User: What is the target, and where does the binder sit on it?

Reply: The target is YukD, a protein of the WXG100 secretion system from Lachnospiraceae, or possibly one domain of it. The binder, a nanobody, sits against its strands, a neighbouring helix and nearby loops. All structures and outcomes here are computed predictions, untested by experiment.

User: Here are the sequences, numbered sequentially rather than by an antibody scheme.

Target: MIIVDVFVPAVDRTYNFSLNESVSIGSIISEVTEMIEQKERVHLAGNKAELRLYNKEKKCPLPEDNTLNECSIKTGESLILV

Starting nanobody: EVQLVESGGGLVQAGGSLRLFCAASGFTISNYLMAWLRQAPGKRREWVAYIYPDGSTDYADSVRDRFTISRDNAKNTVSLQMNSLKPEDTAIYFCAAFRILLPSPGVELLEADHWGQGTQVTVSS

Computed backbone of the complex, before any changes:
Amino acid sequence: MIIVDVFVPAVDRTYNFSLNESVSIGSIISEVTEMIEQKERVHLAGNKAELRLYNKEKKCPLPEDNTLNECSIKTGESLILV
Amino acid sequence: EVQLVESGGGLVQAGGSLRLFCAASGFTISNYLMAWLRQAPGKRREWVAYIYPDGSTDYADSVRDRFTISRDNAKNTVSLQMNSLKPEDTAIYFCAAFRILLPSPGVELLEADHWGQGTQVTVSS
């Protein structure tokens, strides 16, 4: 498990998540999105298939078929879900 | 009254060591994820180290192998041993207690319940 900050522009909030760095990023996006939508009682996007997870500093989307480990995402990194 | 109080900060030469302490009062740390974060001048607060209720730990890459977090639930304290200090480690260090709000396999939402006031660590070159 690694701890990262996830900024979600749709609700203008940053969340702290503990994530399994060995599962697919696509699975992480789905689970994080569901948790935030349930907690905030909102929809983050009209088309959920368009939500992506970004490394804030590199400004490129993380590949959904990869893991966070394969993308070298470590504890303390800042991510964006948009 | 609920408090987290950090101590052990100070001025140290590069290559030196410090040990930070965090004492909790008004609540019990046993079920909390306890963490150290730091904030350097002009930078955002960043994660340094954390320790789960079961004792499992992890660290930011910049401090891995140099820093060690530990907890003592009987004394209601957390500590951070900092070895091989570098000028880049200069910051205010904060102790924090996080609840695991939404435990799920592989994804856990965390929320900070308590923060300390911070302790200054300054590493001179």

How do they meet?

Reply: The binder's CDR3 runs along a target strand, with G106, E108 and L110 making backbone hydrogen bonds to target N20, S18 and N16. Binder V107 and L109 lie around target F17, while CDR2 and the framework cover target I3 and T75. Each mutant is compared with its parent, the best design so far. Mutations are always in the binder.

User: Take Y to S at position 52, S to N at 104 and L to N at 110. Y52 and S104 hydrogen-bond to target S18 and E31, and L110 rests against target I3, N16 and S18. Is binding preserved, improved or reduced?

Reply: Greatly reduced, in the prediction. No reliable pose emerges. Losing the leucine's nonpolar contact may matter, but the mutations cannot be separated.

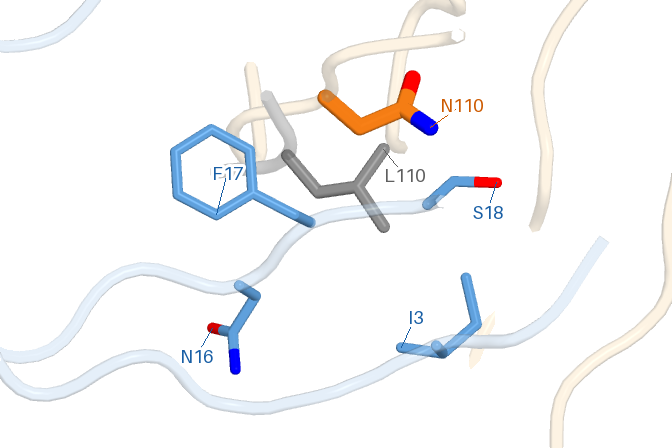
L to N at position 110 beside target I3, N16 and S18, with the old side chain gray, the new one orange and target residues blue. These views use one predicted model apiece and draw its polar contacts as dashes; the text follows the consensus of the predictions, so the two can differ.

User: If the parent acquires only S to H at 104, replacing the serine bonded to target E31, which way does binding move?

Reply: Probably nowhere; predicted binding stays flat. Histidine keeps that bond and leans on target E31 and M35, without evident benefit.

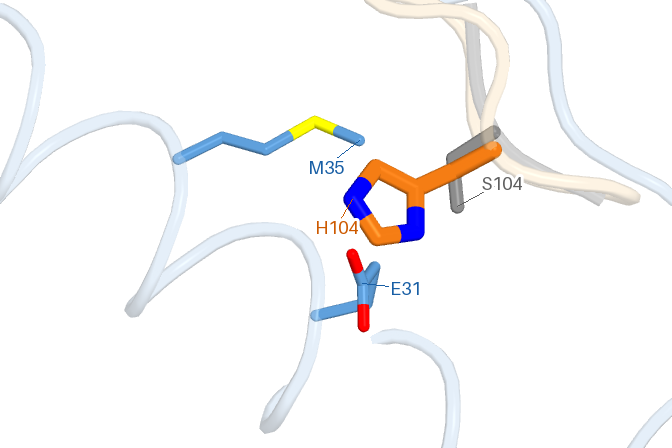
S to H at position 104, with target E31 and M35.

User: What is your verdict on Y to N at 52, D to N at 58 and L to H at 110? The originals contact target S18, T75 and the I3 patch, respectively.

Reply: Very unfavourable; computed binding falls steeply. The binder cannot be placed with confidence. Replacing L110 is again a suspect, though unproven.

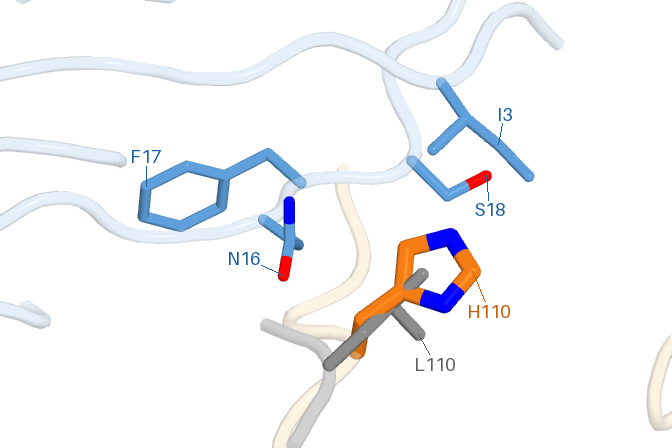
L to H at position 110, with target I3, N16 and S18.

User: Binder L101 only grazes target K39. What is the predicted consequence of L to Q at 101?

Reply: None. Glutamine finds no lasting contact, suggesting a peripheral position. Elsewhere, binder R44 gains a salt bridge to target D5.

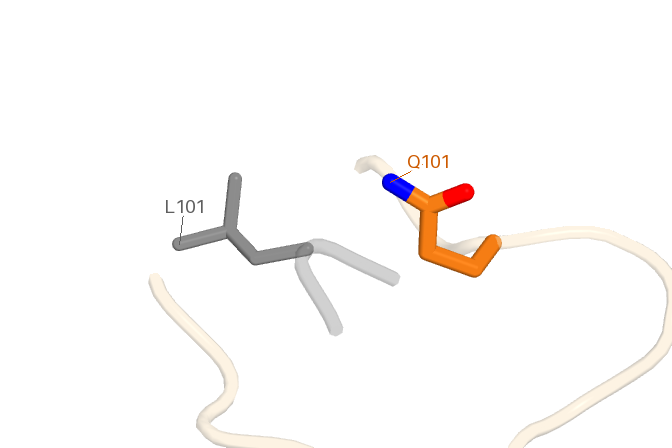
L to Q at position 101, with the old binder overlaid on the new pose and no target residue close enough to draw.

User: Does binding get worse or better with Y to L at 52 and S to Y at 104, replacing the partners of target S18 and E31?

Reply: Most likely neither, by the prediction. Both hydrogen bonds go, and the new tyrosine lies against target E31 and M35. Either those bonds are dispensable or the packing compensates.

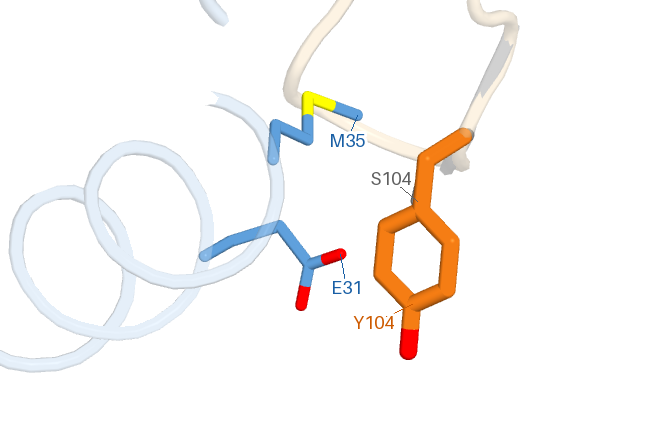
S to Y at position 104, with target E31 and M35.

User: Is binding preserved, improved or reduced after S to T at 104, by target E31, and L to N at 110, by target I3?

Reply: Sharply reduced, as modelled, with no dependable pose. Since position 104 tolerates other residues, losing L110 is the likelier cause. The starting design remains the parent.

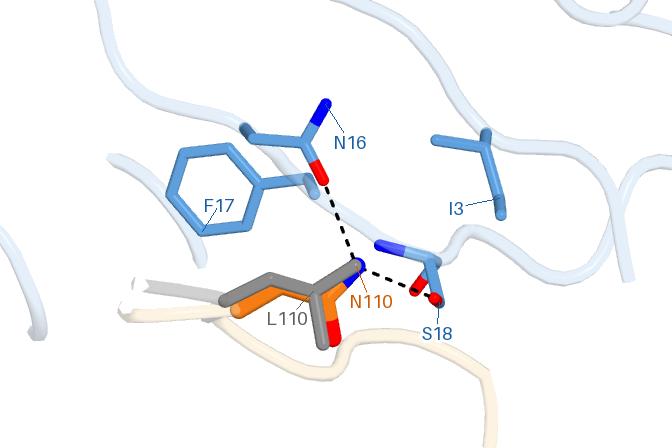
L to N at position 110, with target I3, N16, F17 and S18.

User: Suppose G to L at 106, V to S at 107 and L to I at 109. G106 bonds to target N20, V107 touches target F17, L19, E31 and M35, and L109 touches target Y15, F17 and K39. Where does binding move?

Reply: Upward, the prediction says, and this mutant becomes the parent. L106 keeps the backbone bond and reaches target S27 and E31. S107 only brushes its surroundings, while I109 meets target F17, M35 and K39. The added surface at 106 may outweigh the lost valine packing, but no mutation is isolated.

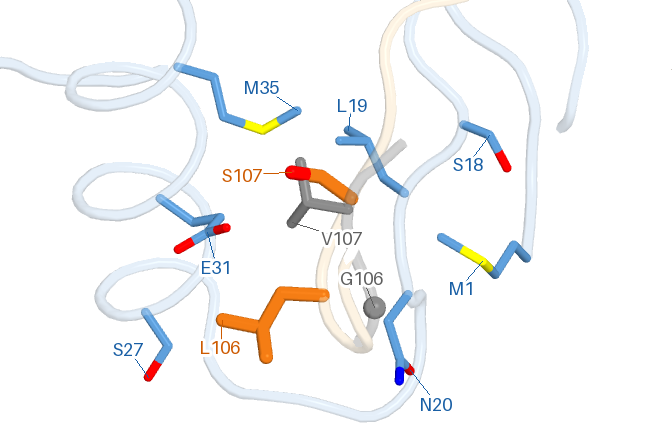
V to S at position 107 and G to L at 106, with target L19, N20, S27, E31 and M35.

User: What verdict does I to L at 109 get, replacing the isoleucine against target F17, M35 and K39?

Reply: Unfavourable; expected binding goes down, so isoleucine stays. Leucine trades target M35 for Y15. Perhaps covering M35 matters while the small S107 hardly reaches it.

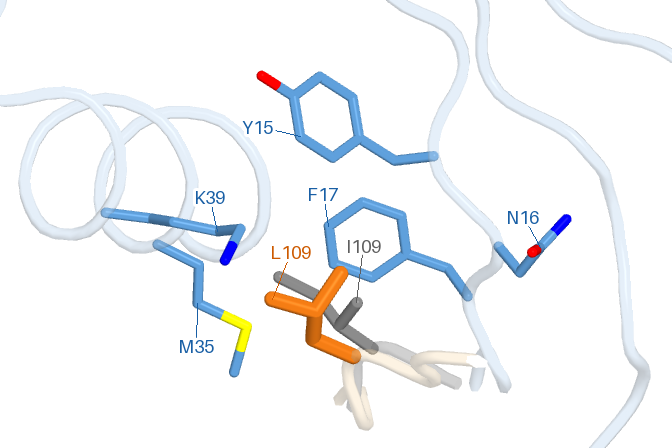
I to L at position 109, with target Y15, F17, M35 and K39.

User: Consider S to V at the loosely fitting 107 and E to I at 108, where glutamate touches target M1 and bonds to S18. What is the predicted consequence?

Reply: Improvement. Both mutations carry forward. Valine nestles among target F17, L19, E31, V32 and M35, and isoleucine keeps the M1 contact and the backbone bond to S18. Nonpolar side chains plausibly suit these largely greasy surfaces, though each mutation's share is unknown. Binder D58 now lies near target E21, a like charge.

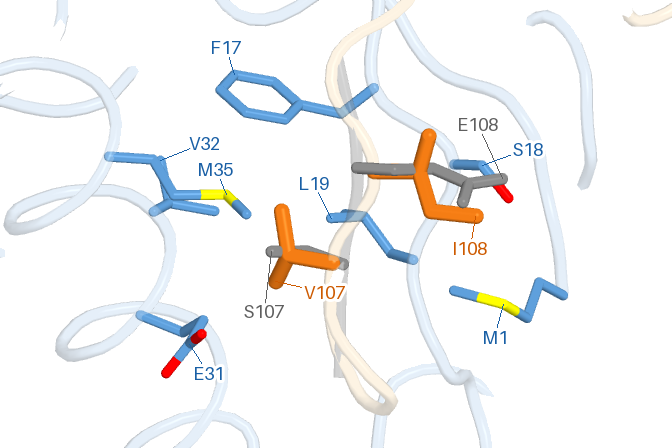
S to V at position 107 and E to I at 108, with target M1, F17, S18, L19 and M35.

User: Is binding worse or better with V to Y at 107, in that pocket between strand and helix?

Reply: Much worse, as predicted. Tyrosine loses target L19, and binder L102 and S104 lose their helix contacts. The ring is probably too large to seat properly.

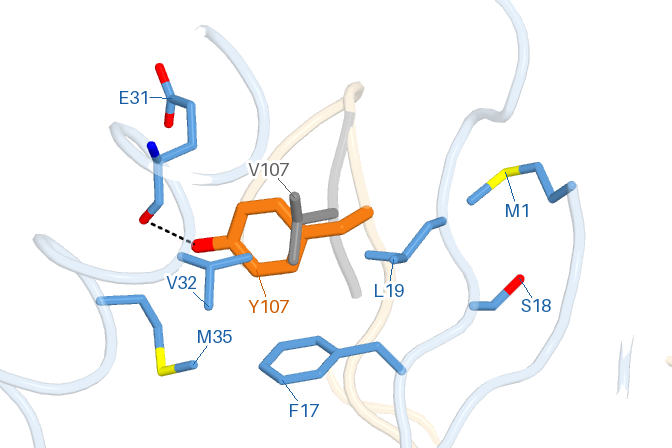
V to Y at position 107, with target F17, L19, E31, V32 and M35.

User: I109 touches target F17 and M35, and L110 touches target I3 and N16. Is binding preserved, improved or reduced with I to T at 109 and L to Y at 110?

Reply: Heavily reduced, by the computation, and the pose is uncertain. Added polarity at 109, bulk at 110 or both may upset the strand pairing.

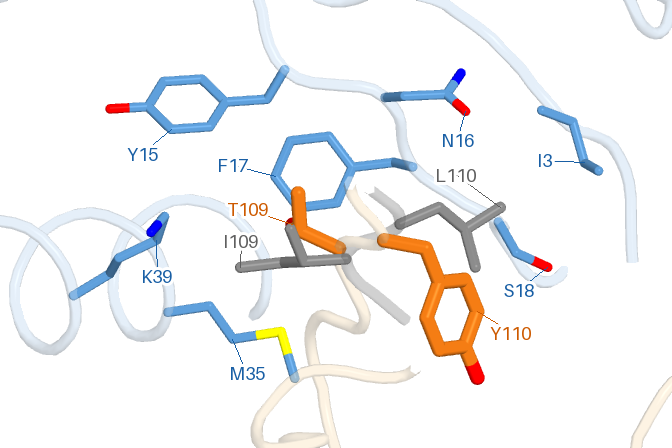
L to Y at position 110 and I to T at 109, overlaid on the parent's pose, with target I3, N16, F17 and M35.

User: If L to N at 102 replaces the leucine against target M35, which way does binding go?

Reply: Probably nowhere; modelled binding is level, and the parent stays. Asparagine still touches M35, so this contact seems not to require a hydrophobic residue.

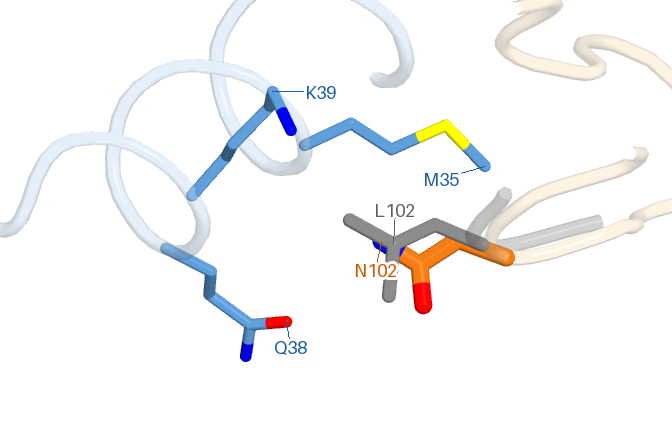
L to N at position 102, with target M35, Q38 and K39.

User: How do you judge D to L at 58, near target E21, with L to A at 102, against target M35?

Reply: Strongly unfavourable for predicted binding. A102 keeps its contact and L58 reaches target M1 and I3, but binder Y50 loses its hydrogen bonds to target M1 and T75. That disturbance may outweigh any relief of charge repulsion, though alanine could contribute.

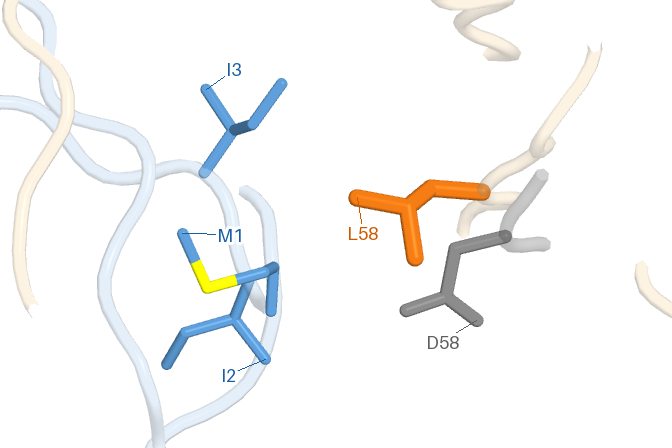
D to L at position 58, with target M1, I2 and I3.

User: F98 just skims target N16. Briefly, what follows from F to M at 98?

Reply: A large predicted decline. Methionine contacts N16 more fully, yet binder Y50 and S104 lose hydrogen bonds to target T75 and E31. The local contacts do not explain this; perhaps the ring supports CDR3's shape.

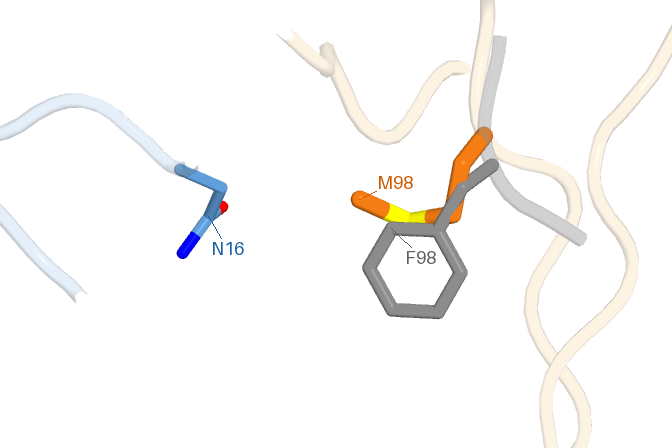
F to M at position 98, with target N16.

User: Y52 bonds to target S18, and L106 meets target N20 and V23. Is binding worse or better with Y to F at 52 and L to W at 106?

Reply: Far worse, the prediction indicates. Phenylalanine loses the hydrogen bond, while tryptophan keeps the backbone bond and presses on N20 and V23. An earlier mutant tolerates losing Y52, so tryptophan's bulk is a tentative explanation.

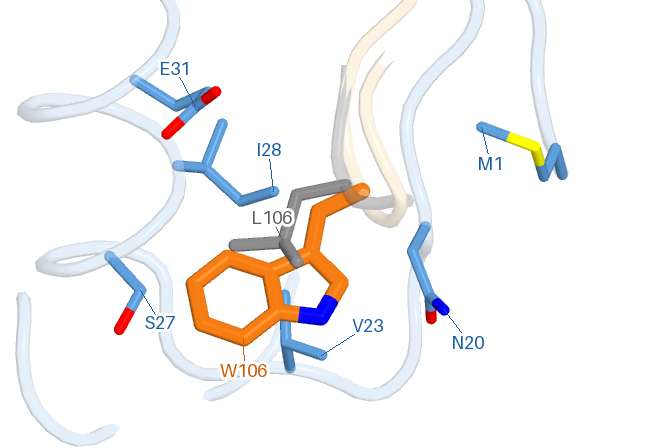
L to W at position 106, with target N20, V23, S27 and E31.

User: With only L to H at 106, beside target N20 and V23, is binding preserved, improved or reduced?

Reply: Preserved, as computed, and leucine stays. Histidine adds hydrogen bonds with target N20 and E31, while binder L102 leaves target M35. The new polar contacts may merely repay the cost of shedding water.

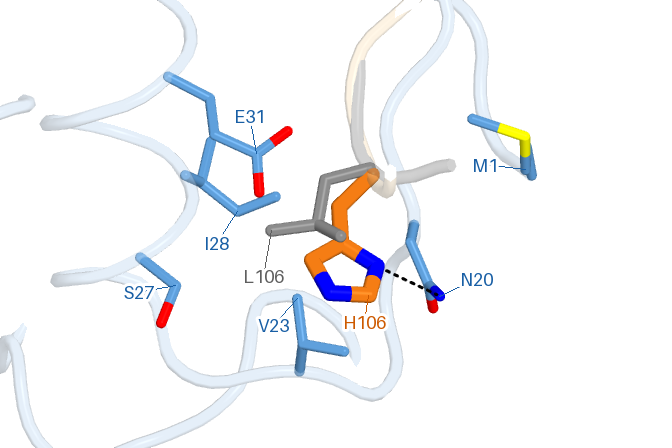
L to H at position 106, with target N20, V23 and E31.

User: Imagine Y to M at 50 and D to L at 58. Y50 covers target I3 and bonds to M1 and T75, while D58 neighbours target E21. Where does binding move?

Reply: Steeply downward, in the prediction. Methionine keeps only target I3, and leucine lies on target M1, I2 and I3. Both mutants carrying L58 lose the hydrogen bonds from position 50, suggesting that greasy contact is a poor substitute here.

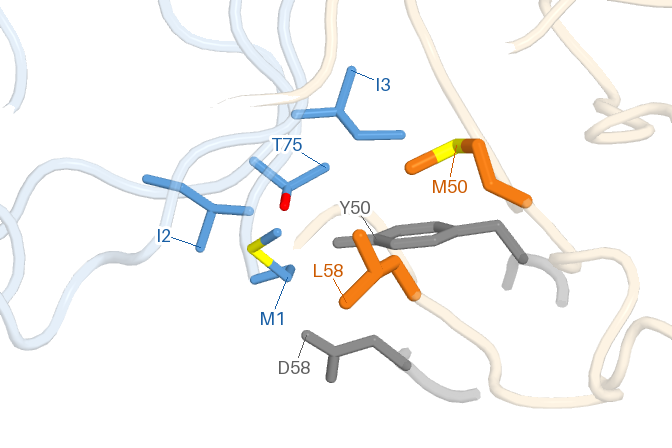
Y to M at position 50 and D to L at 58, with target M1, I2, I3 and T75.

User: What is the verdict on S to K at 104, L to N at 106 and V to Q at 107? The originals meet target E31, V23 and the F17 pocket, respectively.

Reply: Very unfavourable; expected binding plunges, with no trustworthy pose. Burying polar glutamine in that pocket is a plausible cause, though not an isolated one.

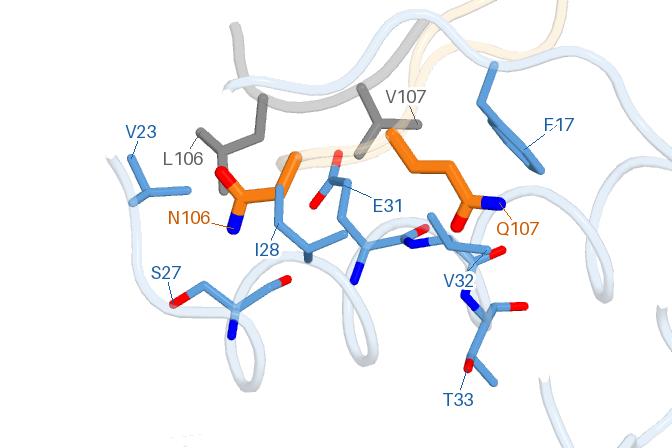
V to Q at position 107 and L to N at 106, overlaid on the parent's pose, with target F17, V23, E31 and V32.

User: In this parent, I109 touches target F17 and M35. What is predicted for I to L at 109?

Reply: Improvement. Leucine is kept, reaching target Y15, F17 and K39, while binder I108 gains packing against target S18. The same mutation hurts alongside S107 and E108, so its neighbours matter. With V107 covering target M35, position 109 may be free to reach Y15.

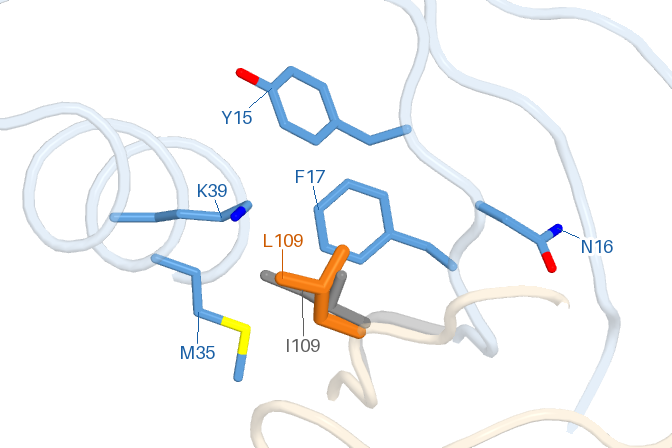
I to L at position 109, with target Y15, F17, M35 and K39.

User: Which design comes out best overall?

Reply: This one: EVQLVESGGGLVQAGGSLRLFCAASGFTISNYLMAWLRQAPGKRREWVAYIYPDGSTDYADSVRDRFTISRDNAKNTVSLQMNSLKPEDTAIYFCAAFRILLPSPLVILLEADHWGQGTQVTVSS

It is predicted to bind far better than the start, with a confidently modelled interface. Positions 107 and 109 are back to their original residues, leaving G to L at 106 and E to I at 108 as the net mutations.

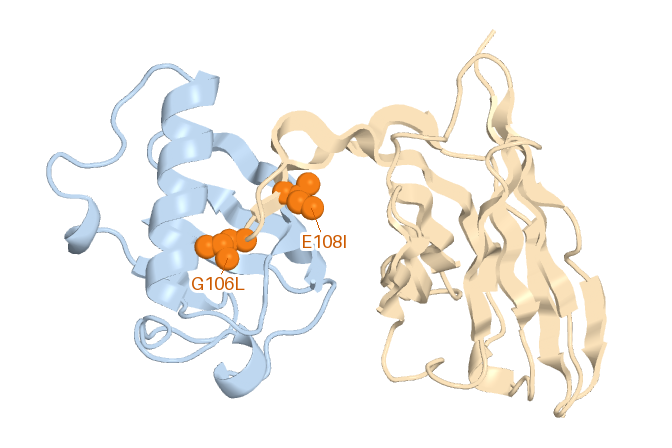
The final complex, with the target pale blue, the binder pale orange and side chains that differ from the start as orange spheres.

User: What does this target want from a binder?

Reply: The predictions favour a CDR3 backbone paired with target N16, S18 and N20, carrying medium-sized aliphatic side chains from 106 to 110. That means leucine at 106, though histidine also serves, compact valine in the pocket at 107, isoleucine at 108 against target M1, and leucine at 110 over target I3. Position 109 prefers leucine when V107 and I108 are present.

They also favour keeping binder F98, and Y50 with its hydrogen bonds alongside D58. Binder positions 101, 102 and 104 appear more forgiving. They argue against tyrosine at 107 and methionine at 98 and, less certainly because those mutations come in combinations, against glutamine at 107, tryptophan at 106, leucine at 58 and polar or aromatic residues at 110.